Client: The target is the bacterial toxin RelE: MNRIFIELPPFRRYLDDLQEGDDLLKEIQEALLEDPELGDVIPGTGGLRKMRHKGKGKGKSGGYRITYLHRPDVEKVYLIVLYAKNEQENLSEGEKRVLKHLVETLKSEGRRS

The starting nanobody, numbered sequentially along its chain, is: DVQLVESGGGSVQAGGSLRLSCAASGRSISTYTMAWFRQAPGKEREFVVAIYDSGGLTSYADSVKGRFTISVDNAKDTVYLQMNSLKPEDTAVYYCAAMRWLAPPNEKLLYWGLGTQVTVSS

Modelled complex:
């Protein structure tokens, strides 16, 4: 399996603030290695996916949400946002438009590898 | 809780340059995605450029690549759009936007400025 995980700054910053962030990252990567399309596509974003993950650490009863982009053509997964279940609501149409352009940029940067 | 005020718009001849500013207040913009959109009369608001995480990854619309540059001064909480080689097709109201990646429930993730007019004469 040659899949490459690329952590964007919002994901990295949230992870770095967690006490057991390295363990959580490994769990997320293992889940996405098994099924990179595990998360549902977010409509209007050009292909962003949202997955749920219940961390194995103590005190994580609410679980986590991960926003990511799967690029099967270049075997990459971009880990974009990580947050606890209670920290984010559904994206507005304006937010989806900003995210759609991020997605288009990521698709351009990863193509031709 | 972020307020955005654009300035620097005006009239310029084709081939000229303008620099737009977007002053933010209320919260530091250092962890926001900052973007510029524009809207010409009778058209939908369209994406121009975004800078993710205040100096990280940037994304430009194809129509402005090579001509426009976004930058951020975190000390002043100000975002700039340098517009060079302006064309009449760039005529529009330019809007600054700030997107926060994380917020408590019921807080907005996206804020818009009031806009500044740019007019490019042939």
């Amino acid at each position: 399996m040659n899949r490459i995980f690329i952590e964007l700054p919002p994901f990295r910053r949230y992870l770095d603030d967690l006490q057991e962030g390295d363990d959580l990252l490994k769990e997320i990567q293992e889940a996405l290695l098994e099924d990179p399309e595990l998360g549902d596509v977010i409509p209007g974003t050009g292909g962003l996916r949202k997955m749920r993950h219940k961390g194995k650490g103590k005190g994580k009863s609410g679980g986590y949400r991960i926003t990511y982009l799967h690029r099967p053509d270049v075997e990459k997964v971009y880990l974009i946002v990580l947050y606890a279940k209670n920290e984010q609501e559904n994206l507005s149409e304006g937010e989806k438009r900003v995210l759609k352009h991020l997605v288009e940029t990521l698709k351009s940067e990863g193509r031709r590898s | 809780d972020v307020q955005l005020v654009e300035s620097g718009g005006g009239s310029v001849q084709a081939g000229g340059s303008l620099r737009l500013s977007c002053a933010a207040s209320g919260r530091s913009i250092s962890t926001y995605t900052m973007a510029w959109f524009r809207q010409a009369p009778g058209k939908e608001r369209e994406f121009v450029v975004a800078i993710y995480d205040s100096g990280g990854l940037t994304s430009y619309a194809d129509s402005v690549k090579g001509r426009f540059t976004i930058s951020v001064d975190n000390a002043k909480d100000t975002v700039y759009l340098q517009m060079n080689s302006l064309k009449p097709e760039d005529t529009a109201v330019y809007y600054c936007a700030a997107m926060r990646w994380l917020a408590p429930p019921n807080e907005k993730l996206l804020y818009w400025g009031l806009g500044t007019q740019v007019t490019v004469s042939s």

How does it sit?

Consultant: The structures are models, so every binding effect here is a prediction. The binder's framework and CDR2 lie along the target helix bearing Arg97, Val98, His101, Leu102 and Thr105. CDR3 reaches Glu95, the strand around Val81 and the following loop, while the binder's Thr31 and Asp53 meet target Arg13.

Client: Is L57E with M99G neutral for binding?

Consultant: No, it is predicted to be very detrimental. Binder Leu57 rests on target Thr105, and binder Met99 on Glu95, Val98 and Leu99. The variant has no reliable pose. Lost hydrophobic packing could be responsible, at either position.

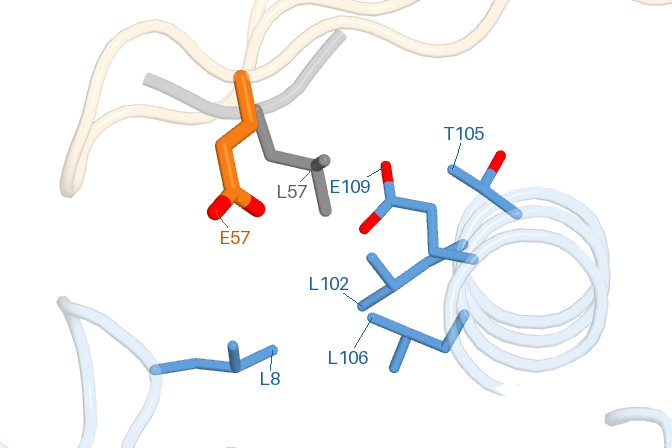
L57E, overlaid on the earlier pose near target Leu102, Thr105 and Glu109, with the old side chain gray, the new orange and target residues blue. In every panel, a dashed line is a polar contact in that particular model; some don't hold up in repeat predictions, and the text doesn't count them.

Client: L57S alone would impair recognition. True?

Consultant: True, predicted recognition suffers, and the placement becomes uncertain. Serine is probably too small and polar to replace leucine against target Thr105. The starting design remains the template.

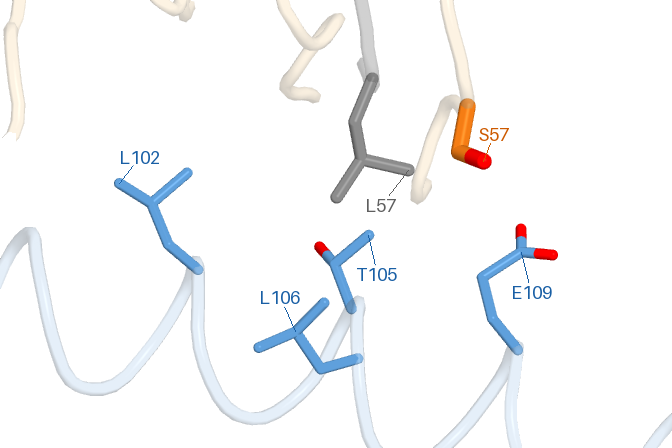
L57S near target Leu102 and Thr105.

Client: Would you expect T31Q with S59Q to loosen the hold?

Consultant: Yes, the modelled hold loosens, with no dependable pose. Binder Thr31 touches target Arg13, while binder Ser59 hydrogen-bonds to Thr105 and the His101 backbone. Glutamine may be too long to reproduce those bonds, though the substitutions aren't separated.

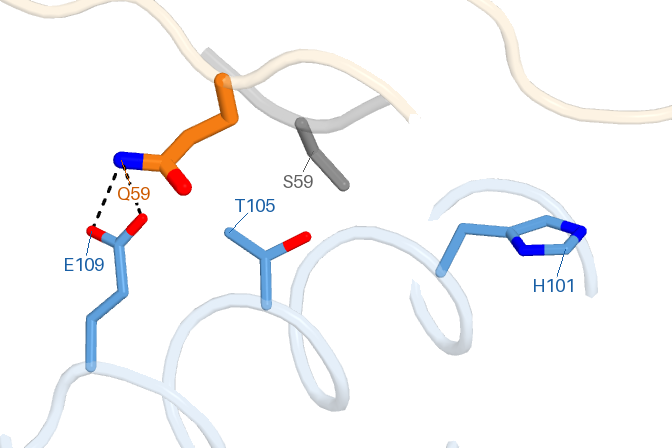
S59Q near target His101 and Thr105.

Client: Does Y52L with L109D improve binding?

Consultant: No, predicted binding is about the same. Binder position 52 gives up packing and a backbone hydrogen bond at target Leu102 to rest on Leu8 and Pro10. Binder Asp109 trades contacts with target Gln88 and Glu95 for a hydrogen bond to Ser92, but sits near Glu95's like charge. Gains and losses may cancel.

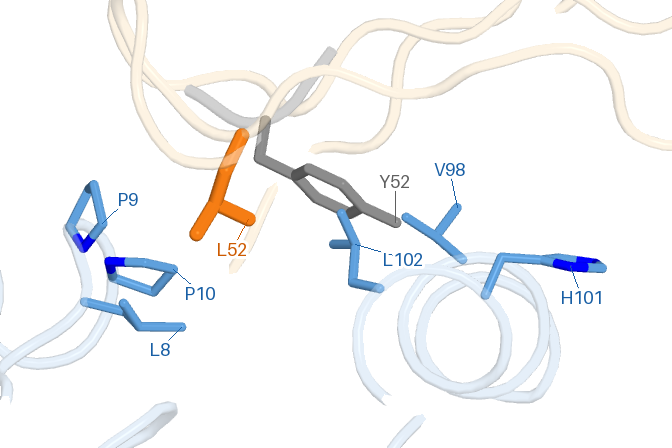
Y52L near target Leu8, Pro10 and Leu102.

Client: Is L109N bad news?

Consultant: It's neither good nor bad in the prediction. Asparagine still lies against target Glu95, losing the backbone hydrogen bond there and the Gln88 contact. Leucine seems dispensable here.

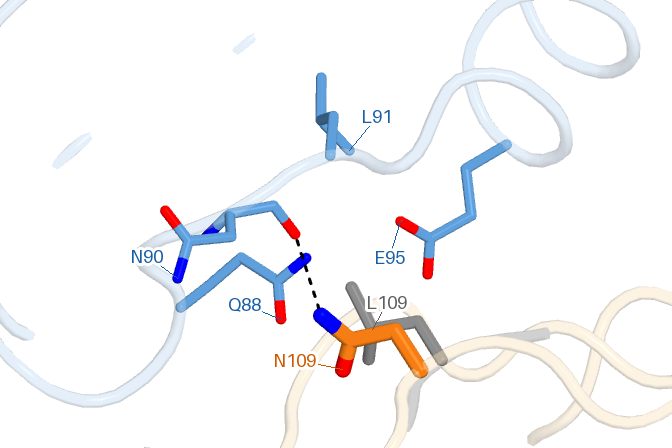
L109N near target Gln88 and Glu95.

Client: Characterise the outcome of D53W with R100K.

Consultant: Improved predicted binding, making this the template. Binder Asp53 touches target Pro9 and Pro10 and forms a salt bridge with Arg13. Tryptophan sacrifices the bridge but extends the packing to target Leu8 and Leu102, a hydrophobic patch suited to a broad ring. Neither residue at binder position 100 makes steady contact, so tryptophan is the likelier contributor, though it isn't isolated.

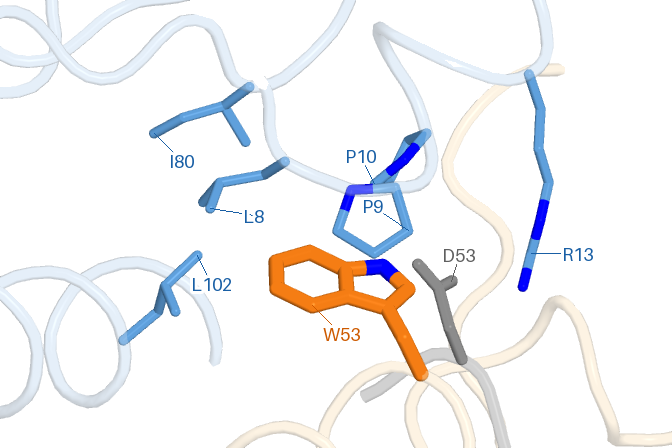
D53W near target Leu8, Pro9, Pro10, Arg13 and Leu102.

Client: Is Y52E a neutral change?

Consultant: No, it is computed to be highly detrimental, leaving no trustworthy pose. The template's Tyr52 packs against target Leu102 and hydrogen-bonds to the backbone of Val98 and Leu102. Since leucine was tolerated in an earlier pair, the trouble is probably a charge in hydrophobic surroundings.

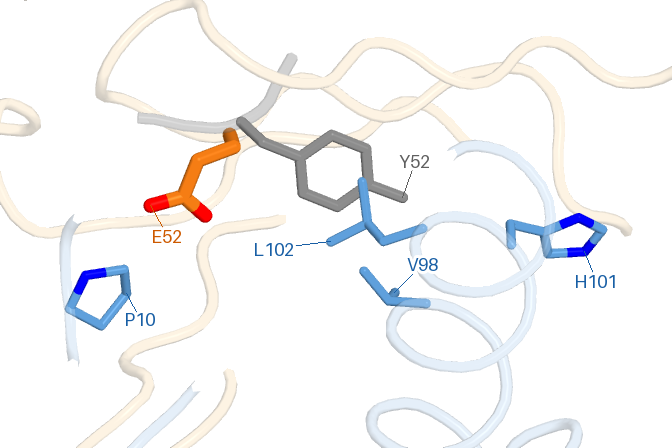
Y52E near target Val98 and Leu102.

Client: T31V with S59D would impair recognition. True?

Consultant: True, modelled recognition declines and the pose is unresolved. Binder Thr31's contact with target Arg13 is at stake, as are Ser59's bonds to His101 and Thr105. Aspartate normally cannot donate a hydrogen bond as serine does, which may matter, but this round can't assign blame.

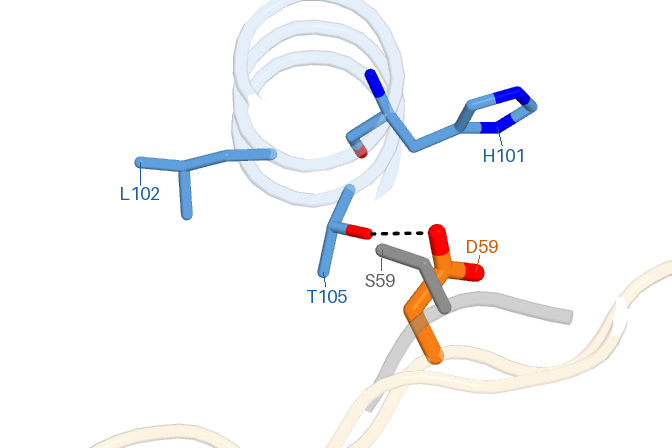
S59D near target His101 and Thr105.

Client: Would you expect P105Q to loosen the hold?

Consultant: No, the expected hold is essentially unchanged. Binder Pro105 only grazes target Asn86 and Gln88, and glutamine leans on Glu89 instead. Even a new salt bridge between binder Glu44 and target Arg97 brings no clear gain.

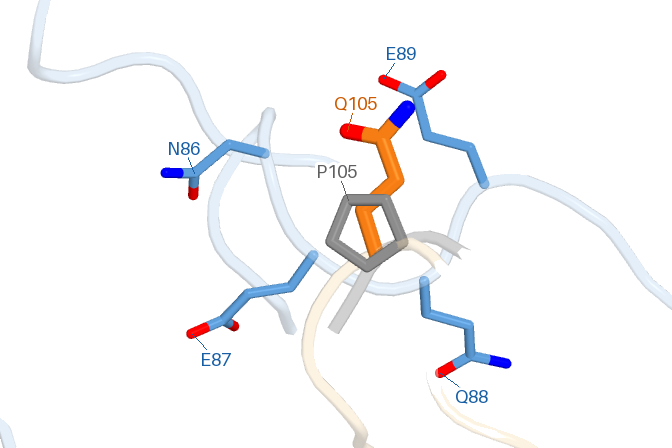
P105Q near target Asn86, Gln88 and Glu89.

Client: Is L57I with T58F an improvement?

Consultant: No, predicted binding is neither better nor worse. Binder Ile57 keeps the contact with target Thr105 and adds Leu102, consistent with this spot preferring a hydrophobic side chain. Binder Phe58, like the threonine before it, scarcely reaches Thr105.

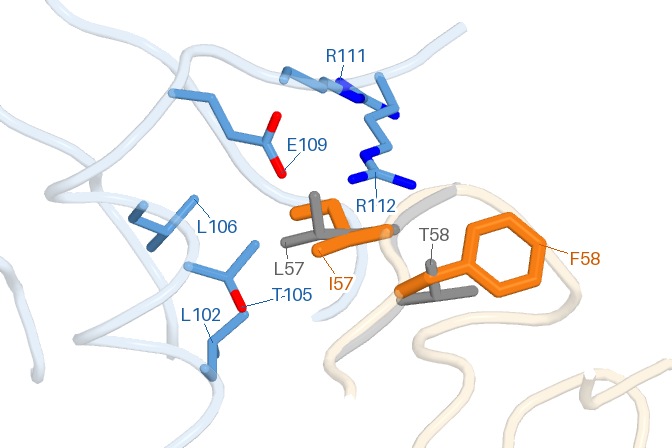
L57I and T58F near target Leu102 and Thr105.

Client: Is S59R with L109E bad news?

Consultant: Yes, very bad in the prediction, with no convincing pose. Arginine may crowd the place where binder Ser59 bonds to target His101 and Thr105. Glutamate replaces a leucine lying against acidic target Glu95, but aspartate was tolerated there in another pair, so I suspect the arginine more.

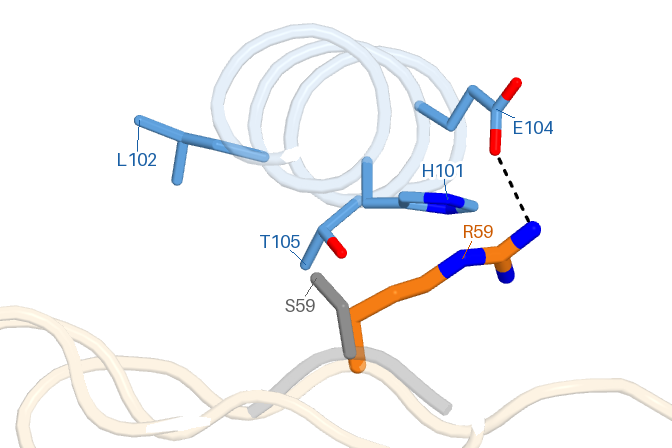
S59R near target His101 and Thr105.

Client: Characterise the outcome of T31I.

Consultant: Essentially unchanged predicted binding. Isoleucine loses binder Thr31's contact with target Arg13 and finds no steady replacement, suggesting that contact contributes little.

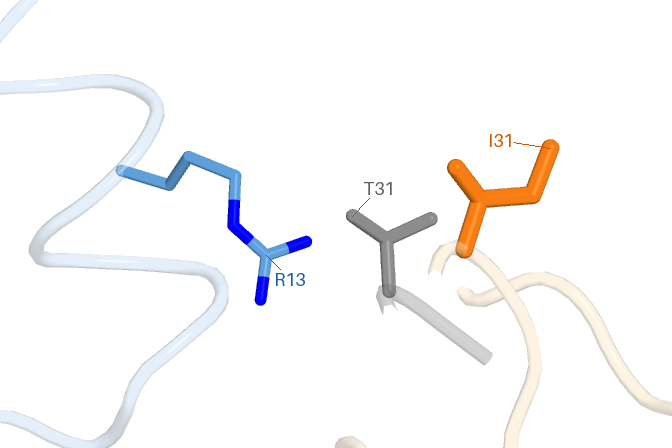
T31I near target Arg13.

Client: Is M99L with L110I neutral?

Consultant: No, it is predicted to be detrimental. Binder Leu99 keeps target Val98 and Leu99 but loses Glu95. Binder Ile110 still touches Glu95, without the backbone hydrogen bond or the Gly94 contact. Binder Trp53 also loses target Leu102. The altered branching may fit this helix less well, at either position.

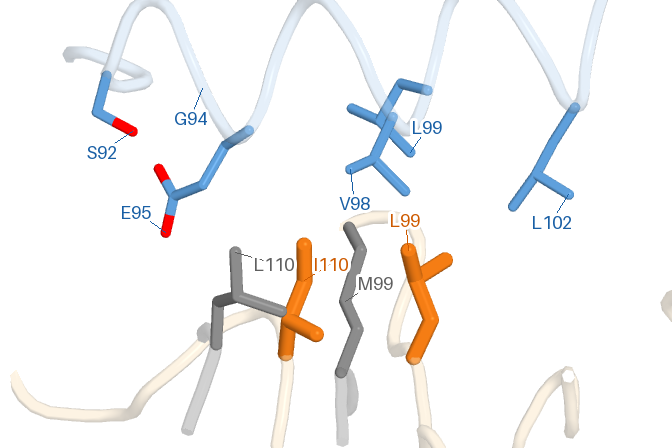
M99L and L110I near target Gly94, Glu95, Val98 and Leu99.

Client: W101N with L102Y would impair recognition. True?

Consultant: Not true; predicted recognition improves, and this becomes the template. Binder Trp101 spans target Pro10, Ile80, Val81, Leu99 and Leu102, whereas asparagine keeps only Pro10. Binder Tyr102 retains the leucine's contacts with target Tyr14 and Tyr83, plausible aromatic partners, but not Val81. Binder Trp53 now reaches target Ile80, and Phe37 reaches Arg97. The contacts don't fully explain the gain, and neither substitution can take sole credit.

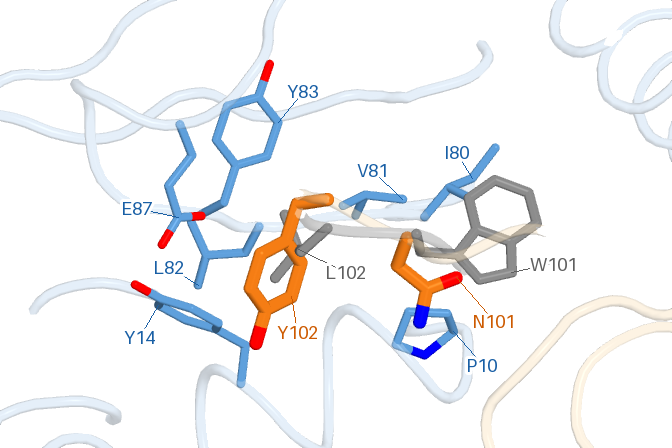
W101N and L102Y near target Pro10, Tyr14, Ile80, Val81 and Tyr83.

Client: Would you expect L110T to loosen the hold?

Consultant: No, it greatly tightens the modelled hold and gives the new template. Binder Leu110 lies against target Gly94 and Glu95, with a backbone hydrogen bond to the latter. Threonine instead hydrogen-bonds to target Asn90. Binder Lys100 also gains a backbone bond to Asn90, and Asn101 leaves Pro10 to bond with Asn90 and Glu95. The smaller, polar side chain seems to let CDR3 pair with this target loop.

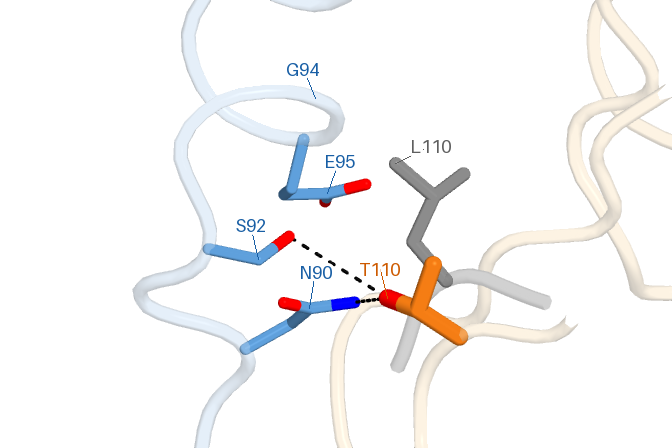
L110T near target Asn90, Gly94 and Glu95.

Client: Does S54P with N101L improve binding?

Consultant: No, it's a large predicted regression, and the pose shifts. Binder Asn101 touches target Val81, pairs backbone to backbone with Asn90 and hydrogen-bonds to Glu95. Leucine replaces all that with packing on Glu95, Val98 and Leu99. Binder Pro54 loses only serine's faint contact with target Arg13. The lost hydrogen bonds probably matter in this template, though proline could also distort CDR2.

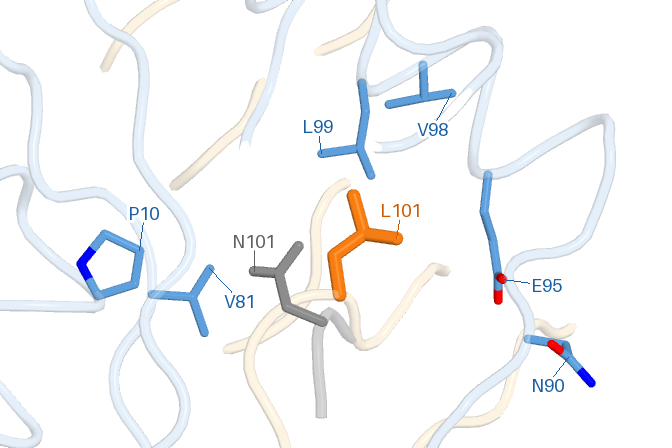
N101L near target Asn90, Glu95, Val98 and Leu99.

Client: Is T31V alone bad news?

Consultant: Neither good nor bad, by prediction. Valine and threonine have similar shapes, and both merely brush target Arg13. That points to S59D as the likelier problem in the earlier pair, although the template has since changed.

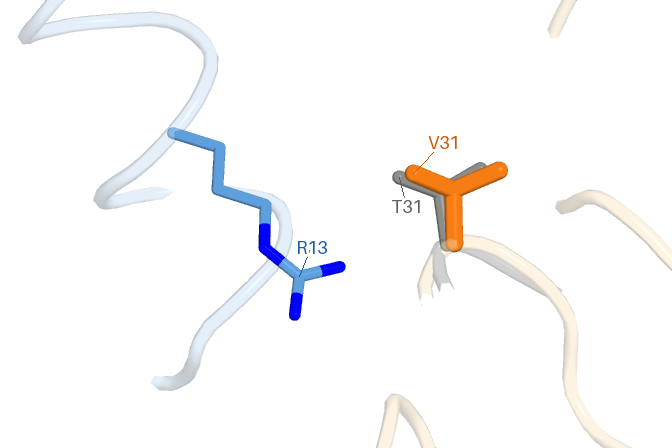
T31V near target Arg13.

Client: Characterise the outcome of S59L.

Consultant: Severely impaired predicted binding. Leucine packs against target Leu102 and Thr105 but forfeits binder Ser59's hydrogen bonds to His101 and Thr105. Binder Tyr52 also loses its bond to the target Leu102 backbone. Along with the glutamine, aspartate and arginine variants, this suggests a site fitted to a small hydroxyl side chain.

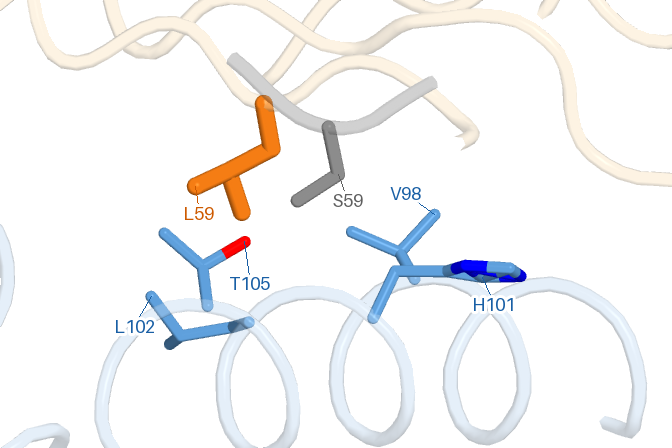
S59L near target His101, Leu102 and Thr105.

Client: Which design is best overall?

Consultant: The one carrying D53W, R100K, W101N, L102Y and L110T. It has a confidently modelled interface and is predicted to bind far better than the start: DVQLVESGGGSVQAGGSLRLSCAASGRSISTYTMAWFRQAPGKEREFVVAIYWSGGLTSYADSVKGRFTISVDNAKDTVYLQMNSLKPEDTAVYYCAAMKNYAPPNEKLTYWGLGTQVTVSS

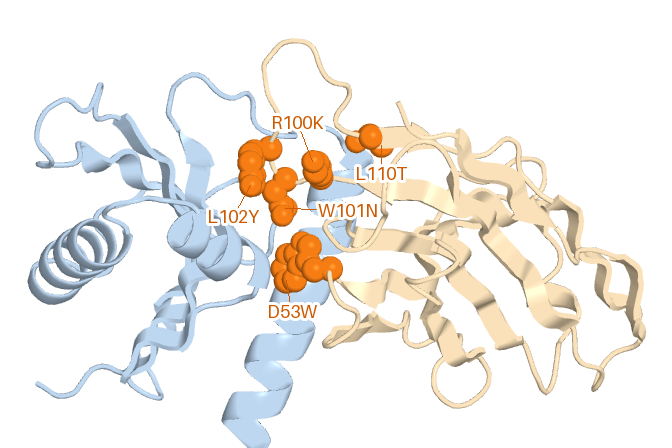
The final complex, with the target pale blue, the binder pale orange and the side chains that differ from the start as orange spheres.

Client: What does this target want from a binder?

Consultant: The predictions favor hydrophobic cover of its helices and hydrogen bonds to its loop. Binder Phe37, Phe47, Tyr52 and Met99 surround target Val98, Trp53 covers the patch from Leu8 to Pro10, and Tyr102 meets Tyr14 and Tyr83. Small, polar side chains suit the bonding positions: binder Ser59 for target His101 and Thr105, and Asn101 and Thr110 for Asn90 and Glu95, with the CDR3 backbone also engaging Gln88.

Binder positions 31, 58, 105 and 109 look more forgiving. The predictions argue against a negative charge at 52, a polar residue at 57, anything larger than serine at 59 and, more tentatively, shortening Met99 or making 101 hydrophobic once the loop is engaged.